Client: What is the target, and where does the binder sit?

Consultant: It is the epsilon chain of ATP synthase from Pseudomonadota. The site is a largely hydrophobic face of strands and loops, bordered by acidic side chains.

Client: Here is the target sequence: MSTILCNIVSAESEIFSGQVEMVVATGTLGELGITPGHSQLLTGIKAGPVKLILEGGEEKVFFLSGGFIEVQPDAVTLLSDVAERAEDIDEAEAERAKELAERARDDASSDVDFSKAKAELAEVAARLQTLRKMRKK

And the starting minibinder, 68 residues long: MLSKAEVKRYAALAYRVQRARTGDEEASEEYARRVIAEFGPPWGLELERTPDGRLVLRDANGEEYVIE

The two are predicted to dock like this:
């Protein structure tokens, strides 16, 4: 089985480094499936799940808050401001954050405040989506 | 297409991550330049090292965003 080195990094830490058979991420232009031998690529990714398929078929799922993916012949690197393992996401906290962001959006008095609330809502929704992705195949 | 704000943020992210991982200023600047080369042209963004040592993004209107 072919593998490629995959690194998931944030400004704070490297959350994952290892050989993978496939990386699945949500690109700004659509879903990306990266396997060894994929052409070189540098493109944005949306907030949401990133799934790694390891040698032997084990899967790991991460939340990334957005960022970009770089594919090189010998490595794939995903960079994000926030990256966390899906199993570490606190669902109750995420649901509360969603409610707060919805209220902030509904109560916004300026375009700037509305846009900030909308962005927060999108991120928390993506965090919840990542939990659901981990729990389902 | 990434928004102008996203391109600025991702260039800063590339720099900060590479700097934290390697401590190599030249490599960090180069990574940020690659991000700008890929995503910056629609916005006229260019990466510049100022004489006083700051790394900045400058848009077509001359506005600056400091990366480091």
């Amino acid at each position: 089985m072919s593998t490629i080195l995959c690194n998931i990094v944030s400004a704070e830490s490297e959350i994952f480094s290892g050989q993978v058979e496939m990386v699945v991420a949500t690109g700004t232009l659509g879903e990306l499936g990266i396997t060894p031998g994929h052409s070189q690529l540098l493109t944005g990714i949306k907030a949401g799940p990133v799934k790694l398929i390891l040698e032997g078929g084990e899967e790991k799922v991460f939340f990334l808050s957005g960022g970009f993916i770089e594919v090189q012949p010998d490595a794939v690197t995903l960079l994000s401001d926030v990256a966390e393992r899906a199993e570490d996401i606190d669902e109750a906290e995420a649901e509360r954050a969603k409610e707060l962001a919805e209220r902030a959006r509904d109560d916004a008095s300026s375009d700037v405040d509305f846009s900030k609330a909308k962005a927060e809502l999108a991120e928390v929704a993506a965090r919840l989506q990542t939990l659901r992705k981990m729990r389902k195949k | 297409m990434l928004s102008k704000a996203e391109v600025k943020r991702y260039a800063a992210l590339a720099y900060r991550v590479q700097r934290a991982r390697t401590g190599d200023e030249e490599a960090s600047e180069e990574y940020a330049r690659r991000v700008i080369a890929e995503f910056g042209p629609p916005w006229g963004l260019e990466l510049e090292r100022t004489p006083d040592g700051r790394l900045v993004l400058r848009d077509a209107n001359g506005e600056e965003y400091v990366i480091e």

What holds them together?

Consultant: All structures and outcomes here are computed, so treat them as plausible estimates rather than measurements. Two binder helices cover target Val9, Leu42, Phe68 and Leu79, while binder Arg9, Arg21 and Arg34 form salt bridges with target Asp81, Glu14 and Glu70, respectively. Each round mutates the best binder so far, which we call the reference.

Client: What happens with L13T and R16I?

Consultant: The pair is predicted to diminish binding. In the first helix, binder Leu13 lies against target Ala11, Leu79 and Ser80, while binder Arg16 only grazes target Ala11. The variant cannot be placed reliably. Smaller, polar threonine may cover that patch poorly, but either mutation could be responsible.

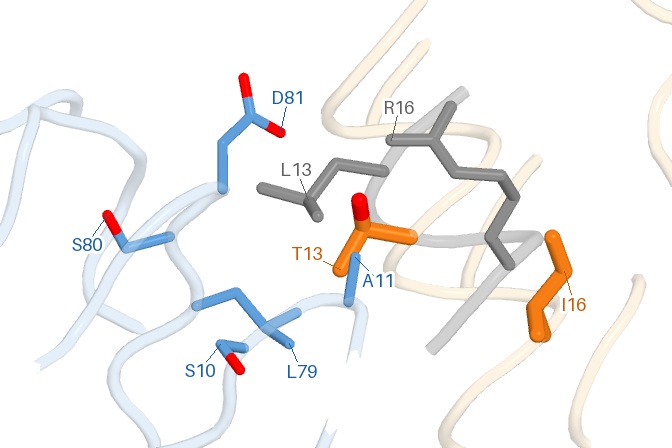
L13T and R16I near target Ala11, Leu79 and Asp81, with old side chains gray, new ones orange and target residues blue. Each close-up shows one of several predicted models, with close polar atoms joined by dashes; only those that persist from model to model count as bonds in the text.

Client: And R16L alone?

Consultant: Predicted affinity decreases sharply, and the binding arrangement becomes uncertain. Binder Arg16's faint contact does not explain that. Its positive charge may suit this acidic site, which a hydrophobic replacement cannot complement.

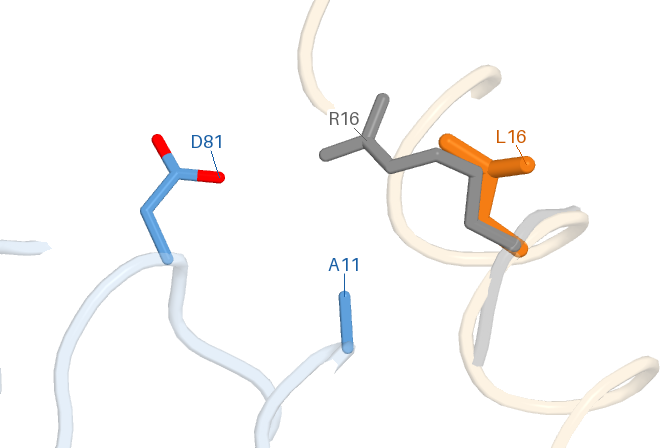
R16L with target Ala11 and Asp81.

Client: How about Y10W with F39Y?

Consultant: They are predicted to diminish binding. Binder Tyr10 hydrogen-bonds to the backbone of target Gly67 and rests against target Phe68; binder Phe39, in the second helix, covers target Leu42 and Thr43. Extra bulk might crowd either spot, but no dependable structure emerges to show it.

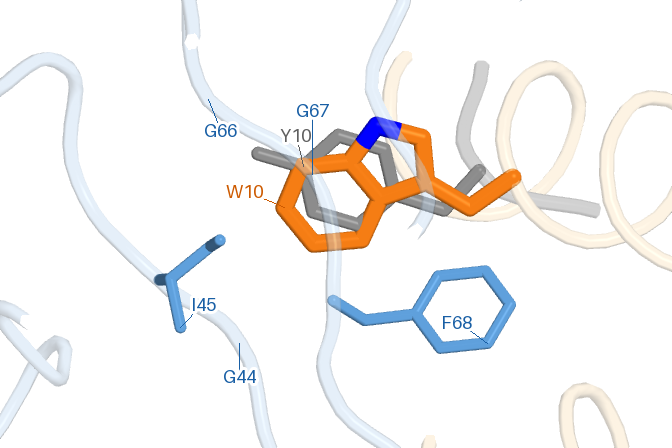
Y10W beside target Gly66, Gly67 and Phe68.

Client: What does M1Y do?

Consultant: Predicted affinity is essentially unchanged. Neither methionine nor tyrosine at the binder's tip keeps a lasting contact with the target.

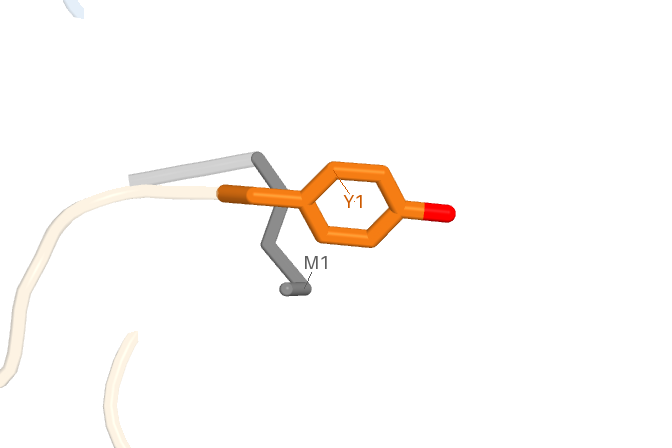
M1Y, with no target residue close enough to draw.

Client: L13M together with V35Y?

Consultant: This is predicted to diminish binding greatly, leaving the binder's position unresolved. Binder Val35, in the second helix, touches target Phe68, and tyrosine may be too large there. Flexible methionine could also fit the neighboring patch less well than binder Leu13.

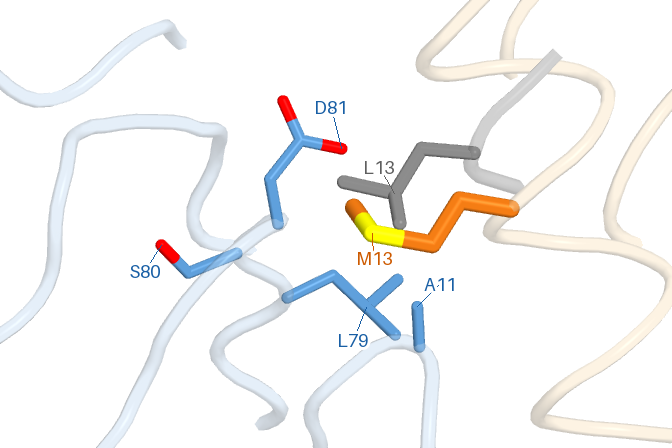
L13M near target Ala11, Leu79 and Ser80.

Client: What about Y10S?

Consultant: Predicted binding holds about level. Binder Ser10 loses the hydrogen bond to target Gly67 but still touches target Phe68, and binder Leu2 gains contact with target Gly44. The aromatic ring appears dispensable, though the reference stays as it is.

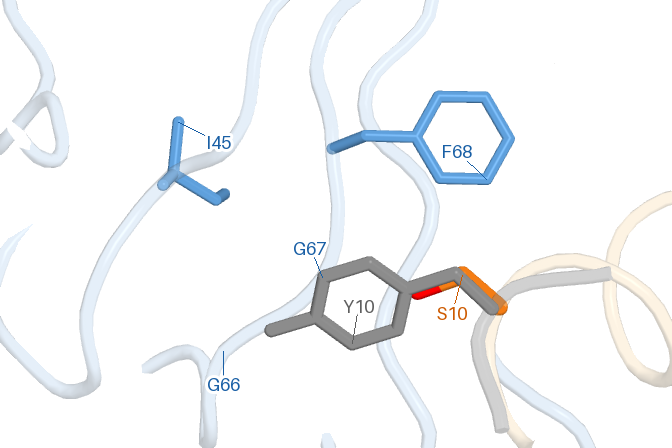
Y10S beside target Gly67 and Phe68.

Client: And K8R?

Consultant: No real change in affinity is predicted. This first-helix position keeps its positive charge, and neither side chain steadily engages the target.

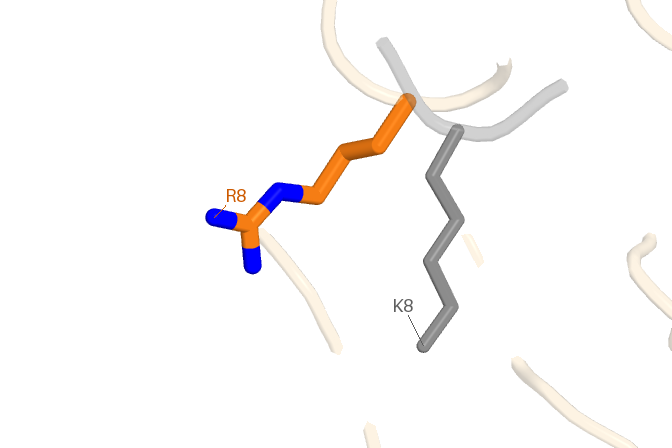
K8R, with no target residue within drawing range.

Client: How do Y10I and E38D fare?

Consultant: Predicted affinity decreases, with no trustworthy placement of the binder. Isoleucine lacks a side-chain hydrogen-bonding group for target Gly67, although serine managed without that bond. Aspartate may be too short to reach target Leu42 as binder Glu38 does from the second helix. Their effects cannot be separated.

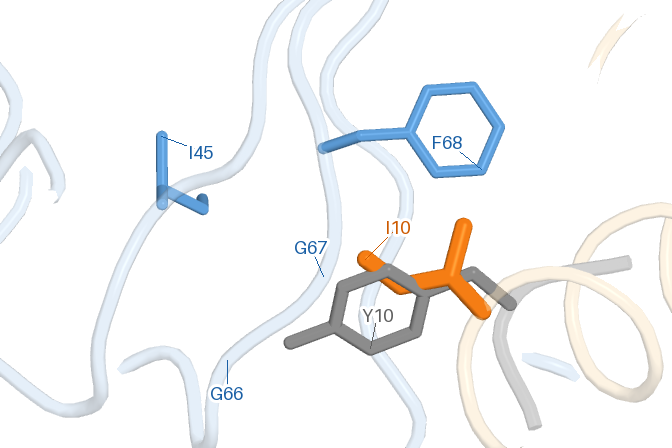
Y10I near target Gly66, Gly67 and Phe68.

Client: What about V17T and L57V?

Consultant: These are predicted to boost binding, and both enter the reference. Binder Val17 touches target Val9 and Leu79, whereas threonine keeps only the Val9 contact. Binder position 57, on a strand, has no steady target contact before or after. The contacts do not explain the gain.

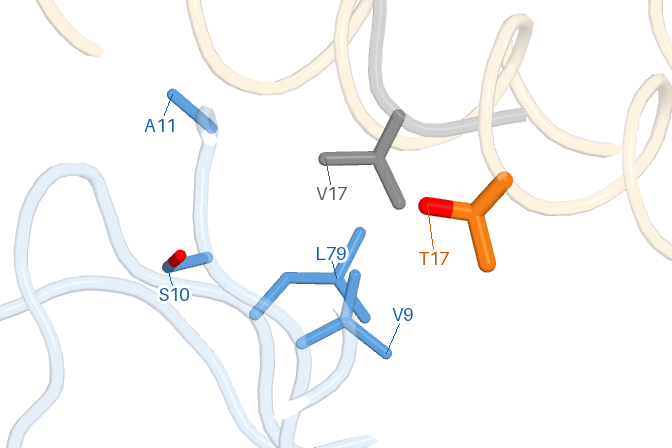
V17T with target Val9, Ser10 and Leu79.

Client: And L2E?

Consultant: Predicted affinity increases, so Glu2 joins the reference. In the binder's opening loop, leucine just brushes target Gly67, and glutamate finds no steady partner. The benefit may be indirect: binder Met1 now meets target Phe68, binder Tyr10 hydrogen-bonds to target Asp81's backbone, and binder Arg34 reaches target Leu42. Binder Leu13 loses contact with target Ser80.

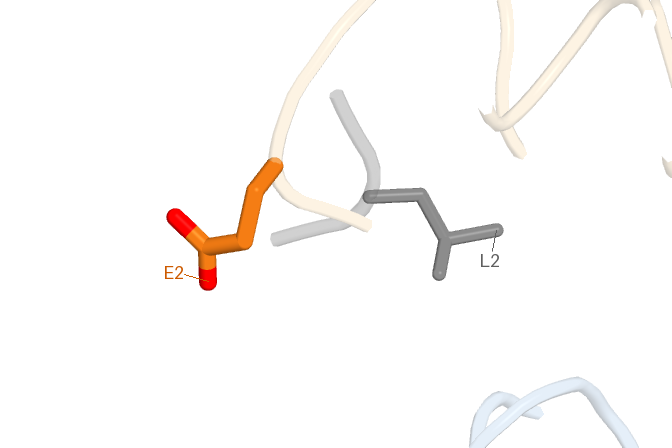
L2E, with the old binder laid onto the new pose and no target residue near enough to draw.

Client: Does N61D matter?

Consultant: Predicted affinity stays much the same. The added charge sits in a binder loop that makes no lasting target contact with either residue.

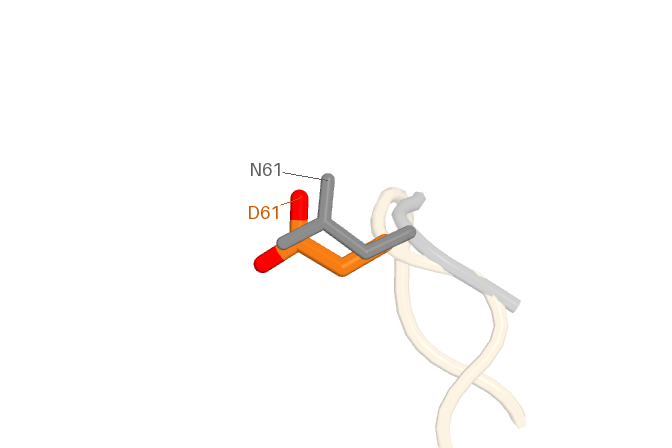
N61D, with no target residue close enough to show.

Client: What about M1K, R16I and R21Q together?

Consultant: A large decrease in affinity is predicted, and the complex is poorly defined. Binder Met1 had been touching target Phe68, while binder Arg16 skims target Ala11 and binder Arg21 now only skims target Asn7 and Thr77. Removing both arginines may weaken attraction to the acidic site, but no single mutation is isolated.

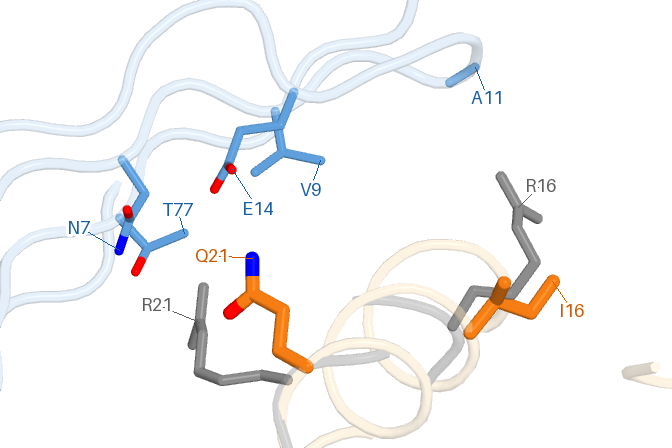
R21Q and R16I laid onto the earlier design's pose, near target Asn7, Ala11, Glu14 and Thr77.

Client: And Y10F, L13K and V35E?

Consultant: They are predicted to diminish binding severely, with no credible arrangement left. Phenylalanine lacks the hydroxyl that binder Tyr10 offers the target backbone at Gly67 and Asp81. The other mutations put charges where binder Leu13 meets target Leu79 and binder Val35 meets target Phe68. Burying charge there is plausibly costly.

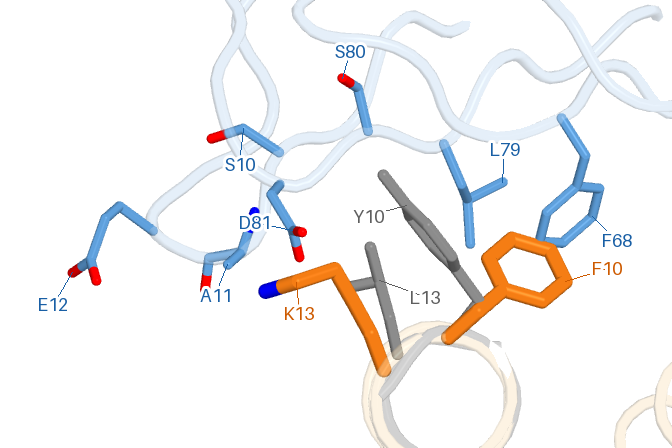
Y10F and L13K laid onto the earlier design's pose, near target Ala11, Phe68, Leu79 and Asp81.

Client: How does E38Y do?

Consultant: Predicted affinity decreases. Binder Tyr38 keeps glutamate's contact with target Leu42 and adds a hydrogen bond to its backbone, but binder Arg34 loses touch with that leucine. The ring may displace its neighbor, so a new hydrogen bond need not be a net gain.

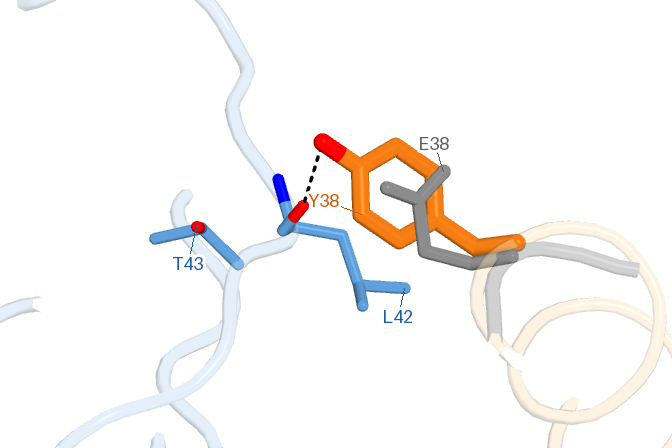
E38Y beside target Leu42 and Thr43.

Client: What about Y10N with F39L?

Consultant: Predicted binding is about the same, so neither is kept. Binder Asn10 retains the hydrogen bond to target Gly67 but not to Asp81. Binder Leu39 still covers target Leu42 and Thr43, giving up Gly44 and Phe68. Binder Glu2 gains a hydrogen bond to target Gly44's backbone, while binder Arg9 loses its salt bridge. These shifts may roughly cancel.

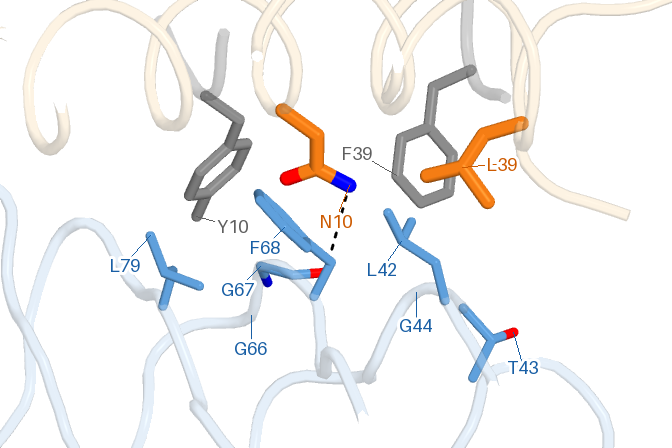
Y10N and F39L with target Leu42, Thr43, Gly67 and Phe68.

Client: And Y10N with A14S?

Consultant: Predicted affinity decreases steeply, and the binder has no reliable position. Binder Ala14, in the first helix, lightly touches target Phe68 and Leu79, where a hydroxyl may lack a partner. Since Asn10 was tolerated in the previous round, serine is the likelier cause, though it is not tested alone.

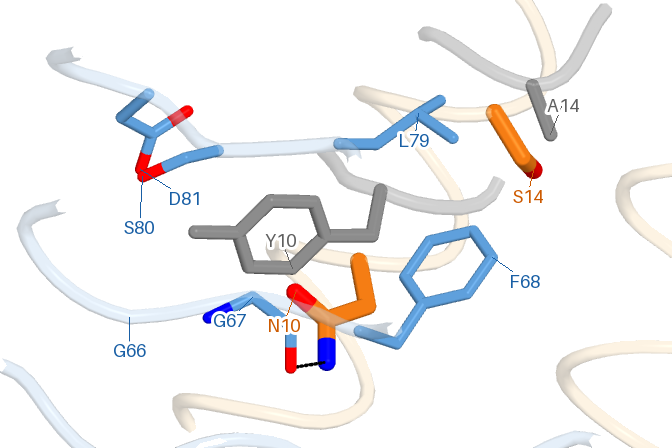
Y10N and A14S near target Gly67, Phe68 and Leu79.

Client: What about Y10N with T17V?

Consultant: This pair is predicted to boost binding and becomes the reference. Binder Asn10 keeps the backbone hydrogen bond to target Gly67. Restored binder Val17 reaches target Ser10 and Leu79 as well as Val9, and binder Glu2 hydrogen-bonds to target Thr28 and Gly44's backbone. Those gains may outweigh the loss of binder Arg9's salt bridge and binder Met1's contact. Neither mutation earns sole credit, and Val57 remains.

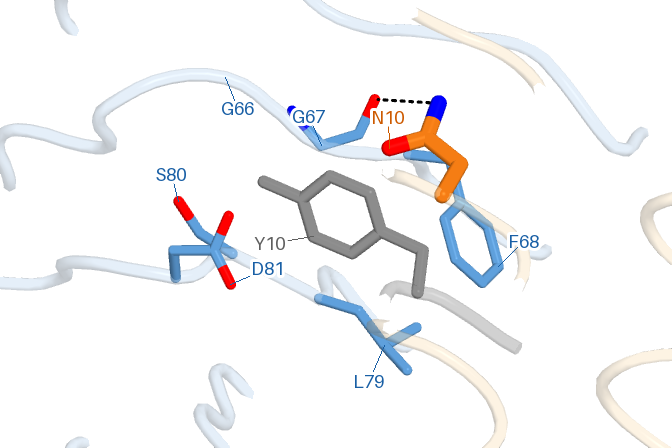
Y10N with target Gly67, Phe68 and Asp81.

Client: How about A14L, R16Q and V35F?

Consultant: They are predicted to diminish binding strongly, without a convincing structure. Binder Ala14 and Val35 both touch target Phe68, so larger replacements may crowd it. Glutamine also cannot form the salt bridge that binder Arg16 now makes with target Asp81. Any of these could contribute.

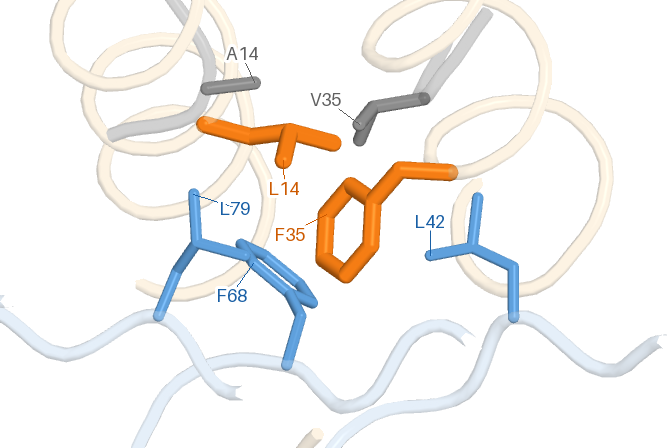
A14L and V35F near target Leu42, Phe68 and Leu79.

Client: And A12R, P42R and A60P?

Consultant: Predicted affinity increases, and all three are kept. None of these binder positions steadily contacts the target before or after, and binder Arg16 loses its salt bridge to target Asp81, so contacts offer no explanation. The helical arginines might help through overall charge, or the loop proline through rigidity.

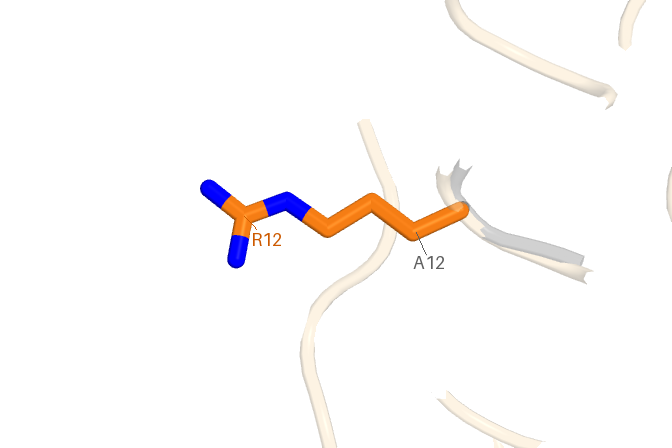
A12R, with no target residue close enough to draw.

Client: Which design is best overall?

Consultant: That last one, carrying L2E, Y10N, A12R, P42R, L57V and A60P. Its interface is confidently modelled, and its predicted binding is far stronger than the starting design's. Its sequence is: MESKAEVKRNARLAYRVQRARTGDEEASEEYARRVIAEFGPRWGLELERTPDGRLVVRDPNGEEYVIE

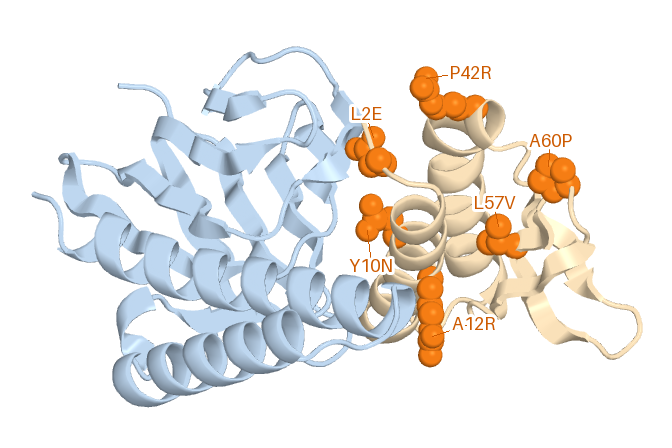
The final complex, with the target pale blue, the binder pale orange and side chains that differ from the start as orange spheres.

Client: So what does this target want from a binder?

Consultant: The predictions favor compact hydrophobic side chains in the center: binder Leu13, Ala14 and Val35 around target Phe68, with binder Val17 over target Val9 and Leu79, although threonine is tolerated there. Binder Glu38 and Phe39 cover target Leu42, and leucine appears acceptable at binder position 39.

Around that core they favor polar partners: binder Asn10 for target Gly67's backbone, binder Glu2 for target Thr28 and Gly44, and binder Tyr31 and Arg34 for target Glu70. Binder Arg16 is worth keeping even without a steady salt bridge, since every variant replacing it has lower predicted affinity.

The predictions disfavor tyrosine at binder position 38. They also argue against added bulk, polarity or charge at binder positions 13, 14 and 35, though that evidence comes only from combined mutations.